Editing a minibinder against THO complex 6

The target was THO complex 6, from Euteleostomi: MLMYTLTHTHPHTRTQTNSLALGGGDNNIHVLDLEHGVFKAVLHGHTDYVHCLCMREREAELLSGGEDGVVRMWDSRTGGCVHCLEVHKYEVCARPQHGKWISCLTTDSDWMVCGGGPALSLWHLRSLSPTSVFPLSGCQRHAAFHQDTVSLRLAAGDTPLAPTLTL

The starting binder was: GRRYTRDEVVEMFREEARRNGIPDHPEAAPSLAAVAFDLLPPDDPDAELSEEQVRVLLRLFRGKDPRAPRLQAVRI

The predicted pose of the binder on its target:
Amino acid sequence: MLMYTLTHTHPHTRTQTNSLALGGGDNNIHVLDLEHGVFKAVLHGHTDYVHCLCMREREAELLSGGEDGVVRMWDSRTGGCVHCLEVHKYEVCARPQHGKWISCLTTDSDWMVCGGGPALSLWHLRSLSPTSVFPLSGCQRHAAFHQDTVSLRLAAGDTPLAPTLTL
Amino acid sequence: GRRYTRDEVVEMFREEARRNGIPDHPEAAPSLAAVAFDLLPPDDPDAELSEEQVRVLLRLFRGKDPRAPRLQAVRI
């Protein structure tokens, strides 16, 4: 059976903007001007499918992750890539049997949680370093911050997990 | 430029899947078209898409996995 899903990430704490970032199978992030219905920018950098997008609201930065195992941080005003985190190359995160895809990515502007093929890990965004790694089995498909906790969703066939982590 | 109806976009997604050797599930192309029309302005299911919008959507929905790829969208 073909599974089809749409993930639409809304900013939880600010008004909607006039632009929409779209990521998928051409390895690029396309920025659509919602007022005029035209594409106004293309963010190049990823070398494979983009699976995750979220906003670092306080810094006005877009975060992206995907099959190349890289999390990229982009200035949403200029479209420039400001940081590149090769999560799959961090030995504490790497899990060769699960691959390098980033399939789960979320932030509260100070912290980032990411995972998928690599182990679920917590990153301090000011230092750009991993501070915790959670040795959960399986590949996480969704995460979201709720104040000081992170809710998780399981990929099909993964071991059941608790619905939240206290950070 | 040329504009595309929902039915034309469905057929374009089917043809793209066929061209890339991806199995055509009966619900896949209609579901992707519905998503595309809901995400892109105008937010009207009877609206037509521009050629530019269709071109970007085809690139974004092209998948390596026979399961339909997830389109990722976030307001910035």
């Amino acid at each position: 059976m073909l599974m089809y899903t749409l993930t639409h990430t809304h900013p939880h704490t600010r008004t909607q903007t006039n632009s929409l970032a779209l990521g998928g199978g051409d390895n690029n992030i396309h920025v659509l001007d919602l007022e005029h219905g035209v594409f106004k920018a293309v963010l190049h950098g990823h070398t494979d499918y983009v699976h995750c997008l979220c906003m670092r609201e306080r810094e006005a930065e877009l975060l992206s992750g995907g099959e190349d195992g890289v999390v990229r941080m982009w200035d949403s005003r200029t479209g420039g890539c400001v940081h590149c985190l090769e999560v799959h190359k961090y030995e504490v995160c790497a899990r060769p049997q699960h691959g390098k895809w980033i399939s789960c990515l979320t932030t509260d502007s100070d912290w980032m949680v990411c995972g998928g093929g690599p182990a679920l890990s917590l990153w301090h965004l000011r230092s750009l370093s991993p501070t915790s790694v959670f040795p959960l089995s399986g590949c996480q498909r969704h995460a979201a911050f709720h104040q000081d906790t992170v809710s998780l969703r399981l990929a099909a066939g993964d071991t059941p997990l608790a619905p939240t982590l206290t950070l | 430029g040329r504009r595309y109806t929902r039915d034309e976009v469905v057929e374009m997604f089917r043809e793209e899947a066929r061209r890339n050797g991806i199995p055509d599930h009966p619900e896949a192309a209609p579901s992707l078209a519905a998503v595309a029309f809901d995400l892109l302005p105008p937010d009207d299911p009877d609206a037509e898409l521009s050629e530019e919008q269709v071109r970007v959507l085809l690139r974004l929905f092209r998948g390596k996995d026979p399961r339909a790829p997830r389109l990722q969208a976030v307001r910035i």

None of these binders was made or tested, and all structures and binding effects are predictions.

The first design carried the binder edits E52->D, K64->A and I76->M; think of them as a predicted downgrade to binding. Originally, E52 rested on target F39, K64 formed a salt bridge with target D48, and I76 lay against target S19, V31, M55 and S76. Shortening the acid, removing the charge or changing the hydrophobic shape could each have hurt, but the variant had no reliable pose to show which. The starting binder remained the reference.

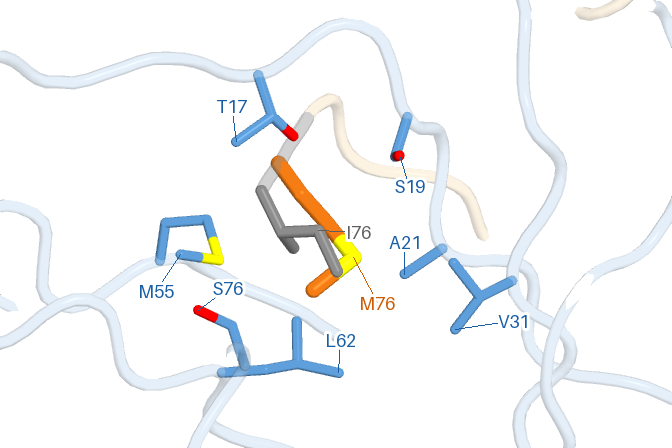
I76->M near target S19, V31 and M55, with the old side chain gray, the new one orange and target residues blue. Dashes in these pictures mark polar contacts in a single prediction; the text goes by what most predictions agree on, which may be fewer bonds.

For P66->V with I76->L, the model expected binding to fall, and the reference stayed. The binder's loop residue P66 had no lasting target contact, while its strand residue I76 hydrogen-bonded through the backbone to target T17 and S19. The variant could not be placed with confidence. Losing proline's rigidity or isoleucine's strand-favoring beta branch might explain this.

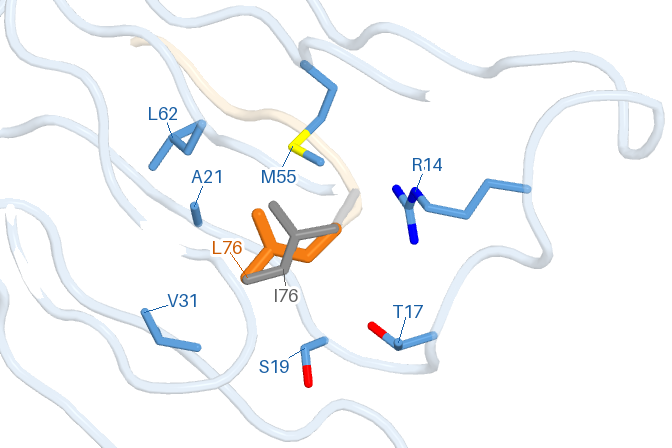
I76->L near target T17, S19, V31 and M55.

Against the reference, E52->D with A68->W likely lost on binding and was dropped. The binder's A68 had only grazed target M3, and no dependable pose emerged. Aspartate may have suited the binder's third helix less than glutamate, or tryptophan may have crowded its loop.

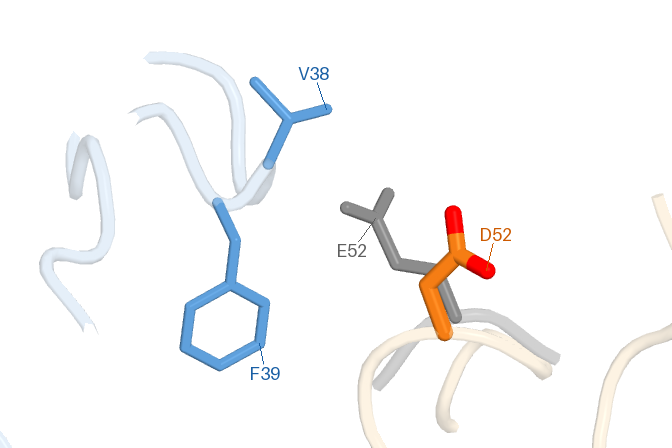
E52->D near target V38 and F39, with the variant laid onto the earlier pose.

My read on V35->D with Q72->A was a probable gain in predicted affinity. In the binder's second helix, V35 had touched target Y4 and L6, whereas aspartate made no stable contact. In its strand, A72 gave up glutamine's hydrogen bond to the backbone of target H51 but kept the backbone bond to G23, and nestled against G23, C52 and L53. Binder V74 also reached target C54. A smaller side chain perhaps let the strand settle closer, though neither edit was tested alone. This became the reference.

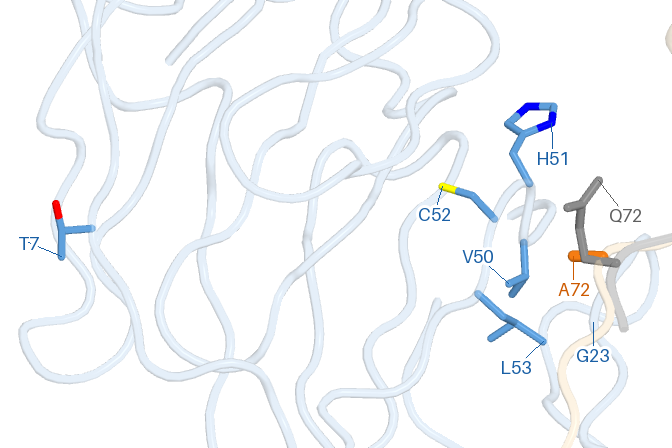
Q72->A near target G23, H51, C52 and L53.

The R59->E, R62->M variant was predicted to leave the binder far less able to bind, and was discarded. Binder R59 had formed a salt bridge and a backbone bond with target D26, while binder R62 paired with target D48 and lay on G25 and Y49. No trustworthy pose remained. Removing both positive charges and putting an acid beside D26 plausibly spoiled the match to this acidic surface.

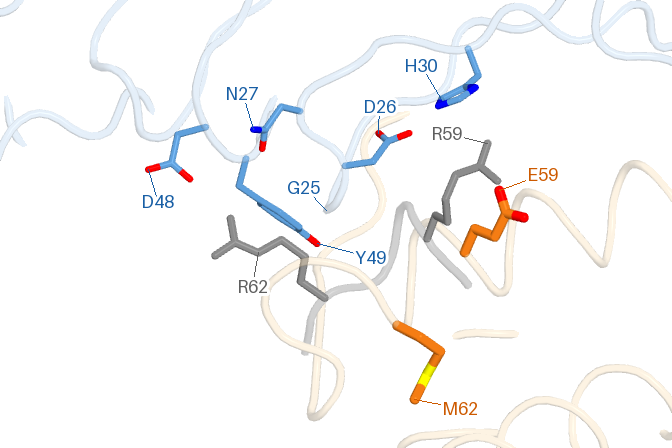
R59->E and R62->M near target G25, D26, D48 and Y49.

Think of the loop edits R67->E, A68->H and P69->V as a predicted upgrade to binding. Binder positions 67 and 69 made at most glancing contacts before and after. A68 had merely brushed target R141, but H68 lay against target H51, E67 and W101 and hydrogen-bonded to that E67. Binder P41 also met target L34, and binder L60 gained a backbone bond to target Y49. Histidine's polar ring seemed suited to this aromatic and acidic patch, but the credit belonged to the group, which formed the new reference.

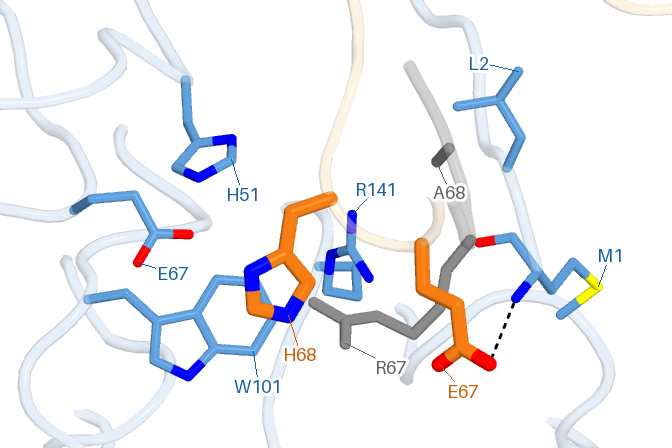
A68->H and R67->E near target H51, E67, W101 and R141, with the old binder laid onto the new pose.

For E67->R with R70->E, the model expected binding to hold, so the reference was unchanged. The binder's restored R67 formed a salt bridge with target E67 and touched W101, and its E70 replaced a like-charge encounter with target R141 by a salt bridge. However, R70's hydrogen bonds to target T5 and the backbones of S103 and R141 disappeared, as did contacts from binder H68 to target W101 and binder L60 to target Y49. Gains and losses apparently cancelled.

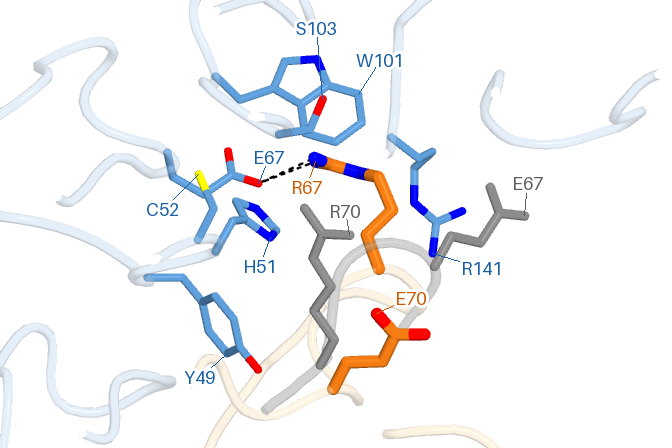
R70->E and E67->R near target E67, W101, S103 and R141.

Against the reference, K64->I with A73->L likely lost on binding by a wide margin, and was rejected. Binder K64 by now had no regular partner, while the strand residue A73 lightly touched target L6, T7, L20, A21, L22 and L53. With so many neighbors, there may have been no room for leucine, though no reliable pose was available to confirm it.

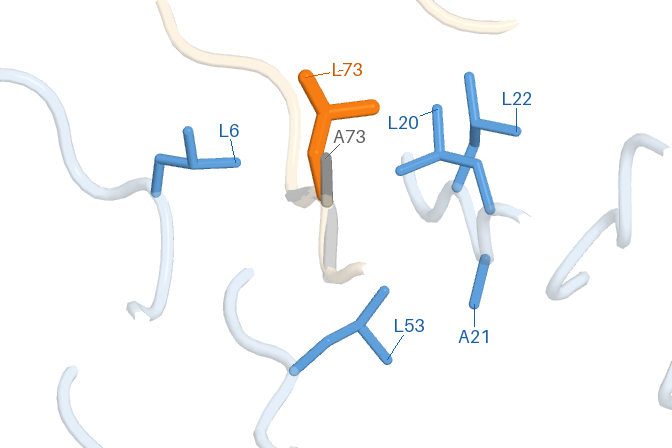
A73->L near target L6, L20, A21, L22 and L53.

My read on V56->E, P66->V and A73->Y was a probable large loss in predicted affinity, leaving the reference in place. Binder V56 had sat against target H30 and F39, and binder P66 skimmed target M1 and L2. The model found no convincing placement. A charge against those rings and a bulky tyrosine at binder position 73 were both plausible causes.

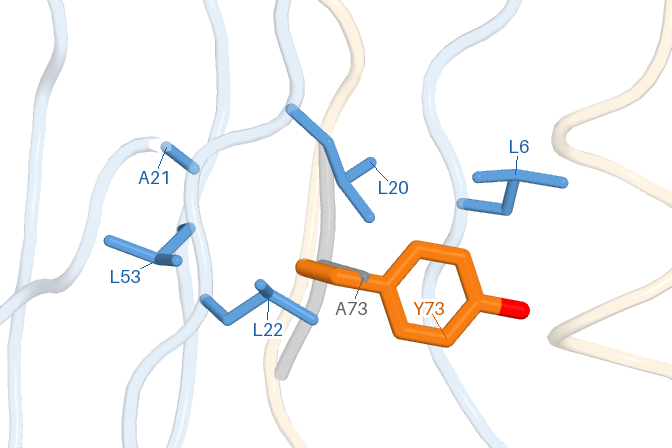
A73->Y near target L6, L20, A21, L22 and L53.

The F61->W, K64->S variant was modelled as less able to bind, and was set aside. Binder F61 had grazed target Y4, tryptophan found no lasting partner, and serine only brushed target Y49. The hydrogen bonds from binder L60 to target Y49 and binder H68 to target E67 vanished. Other designs lost these without penalty, so the contacts left the decline unexplained.

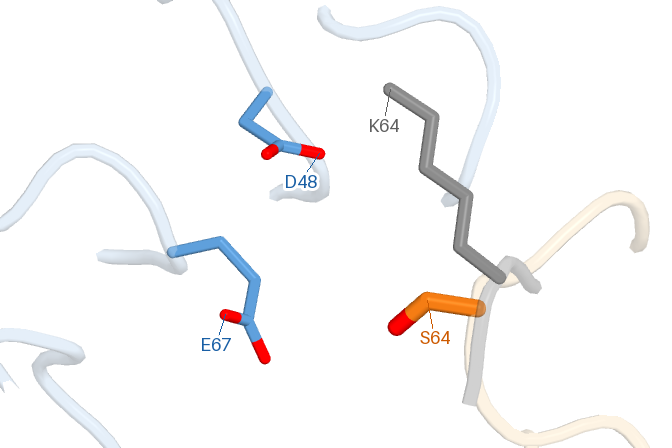
K64->S near target D48 and E67.

Think of A28->F with F61->Y as neutral for predicted binding; neither was kept. In the binder's second helix, A28 had rested on target L2 and Y4, yet neither new ring engaged the target consistently. Binder R62 regained its contacts with target G25, D48 and Y49, while binder L60 lost its bond to Y49. The extra aromatic surface apparently went unused.

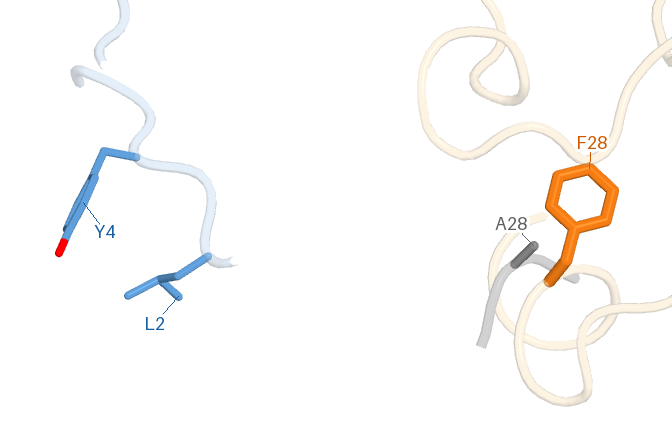
A28->F near target L2 and Y4.

For L32->F, L40->I and D43->G, the model expected binding to rise sharply, and this became the reference. Binder position 32 went from resting on target Y4 to skimming Y49, binder I40 touched target L32 just as leucine had, and position 43 stayed unengaged. Binder A72 and R75 gained contact with target H51 and L20 respectively, while binder L39 left L20 and the L60 and H68 hydrogen bonds to target Y49 and E67 were lost. These shifts did not explain so large a gain, which may have come from the binder's own fold.

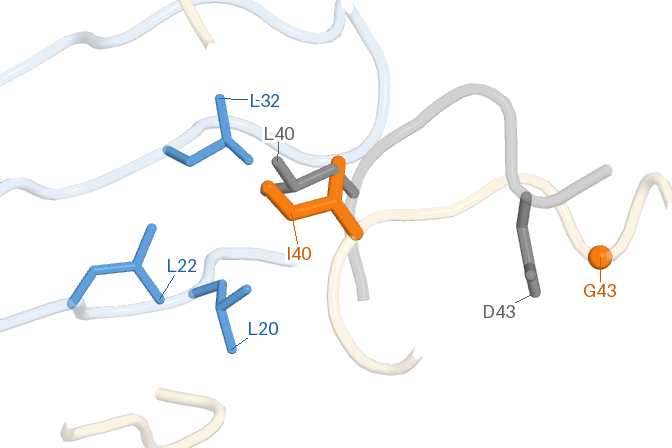
L40->I and D43->G near target L20, L22 and L32.

Against the reference, P30->E with R62->M likely won on binding and replaced it. Binder position 30 had no persistent target contact either way, and M62 grazed target G25 as arginine had. Binder R70 newly leaned on target R141. Removing a proline may have steadied the second helix. That R62->M was tolerated here pointed to R59->E in the earlier loss, although R62 had been more engaged then.

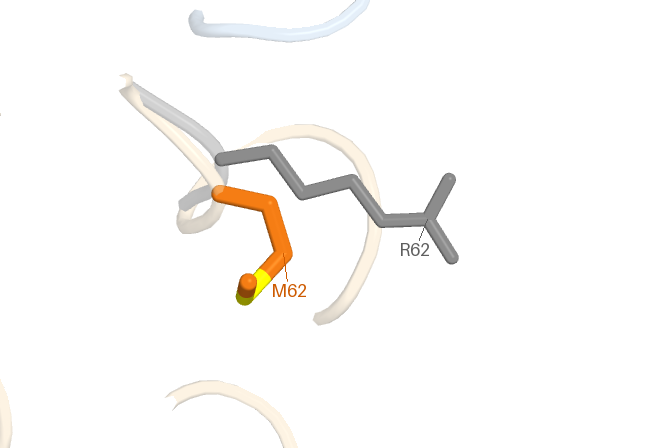
R62->M, with no target residue close enough to be drawn.

My read on E52->K with I76->V was probably no real difference in predicted affinity, so the reference stood. Binder K52 lost glutamate's contact with target F39. Binder V76 kept backbone bonds to target T17 and S19 and still touched M55, exchanging V31 for A21. Valine shares isoleucine's beta branch, unlike methionine and leucine, which may be why it was tolerated.

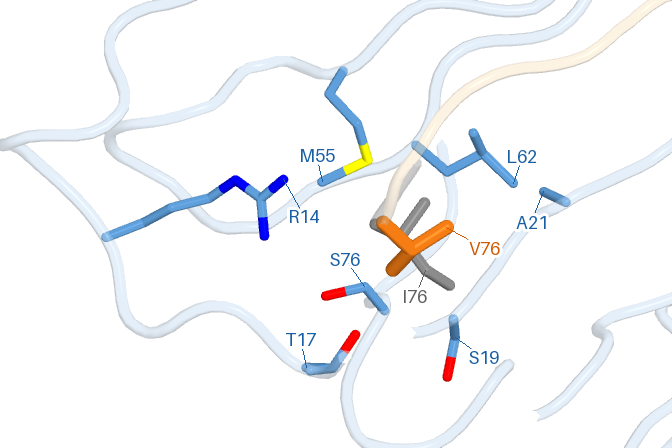
I76->V near target T17, S19, A21 and M55.

The R70->E, L71->E, A73->V variant was predicted to be much less able to bind, lacked a credible pose and was dropped. Binder R70 had bonded to target Y49, S103 and R141, binder L71 covered target L22, and A73 sat among target leucines. Since R70->E had earlier been tolerated alongside E67->R, suspicion fell more on charging position 71 or enlarging position 73.

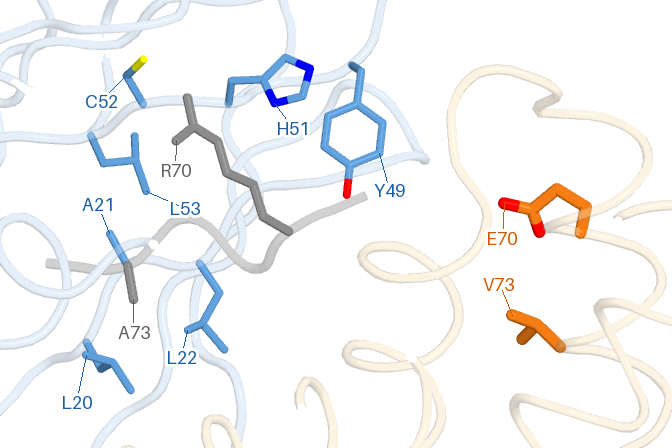
R70->E and A73->V near target L20, L22, Y49 and L53, with the variant laid onto the earlier pose.

The best design, predicted to bind far better than the start, carried P30->E, L32->F, V35->D, L40->I, D43->G, R62->M, R67->E, A68->H, P69->V and Q72->A: GRRYTRDEVVEMFREEARRNGIPDHPEAAESFAADAFDLIPPGDPDAELSEEQVRVLLRLFMGKDPEHVRLAAVRI

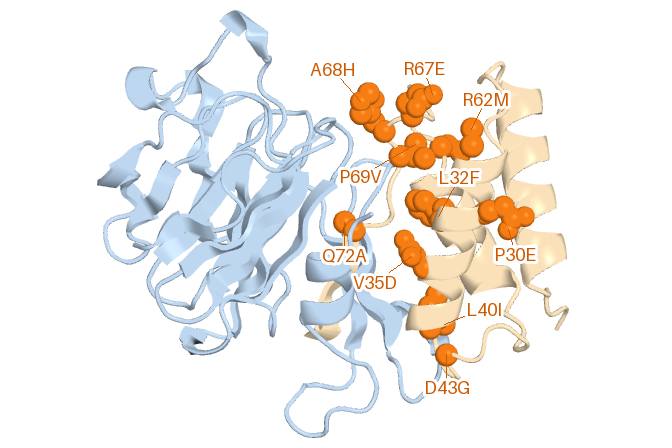
The final complex, with the target pale blue, the binder pale orange and changed side chains as orange spheres.

The predictions favored a binder strand whose positions 72, 74 and 76 bonded through the backbone to target G23, A21, S19 and T17. They favored alanine at binder positions 72 and 73, valine at 74 against target L53, C54 and M55, and isoleucine or valine at 76. Around this strand, they favored hydrophobic binder residues at 39 and 40 against target L6, L20 and L32, at 56 against H30 and F39, and at 60 and 71 against L22. Binder R59 paired with target D26, H68 lay on target W101, and R70 bonded to the backbone of target S103 and R141.

The predictions argued against anything larger than alanine at binder position 73, acids at 56, 59 or 71, and leucine or methionine at 76. Each of these was tried only alongside other edits, so the warnings remain inferences.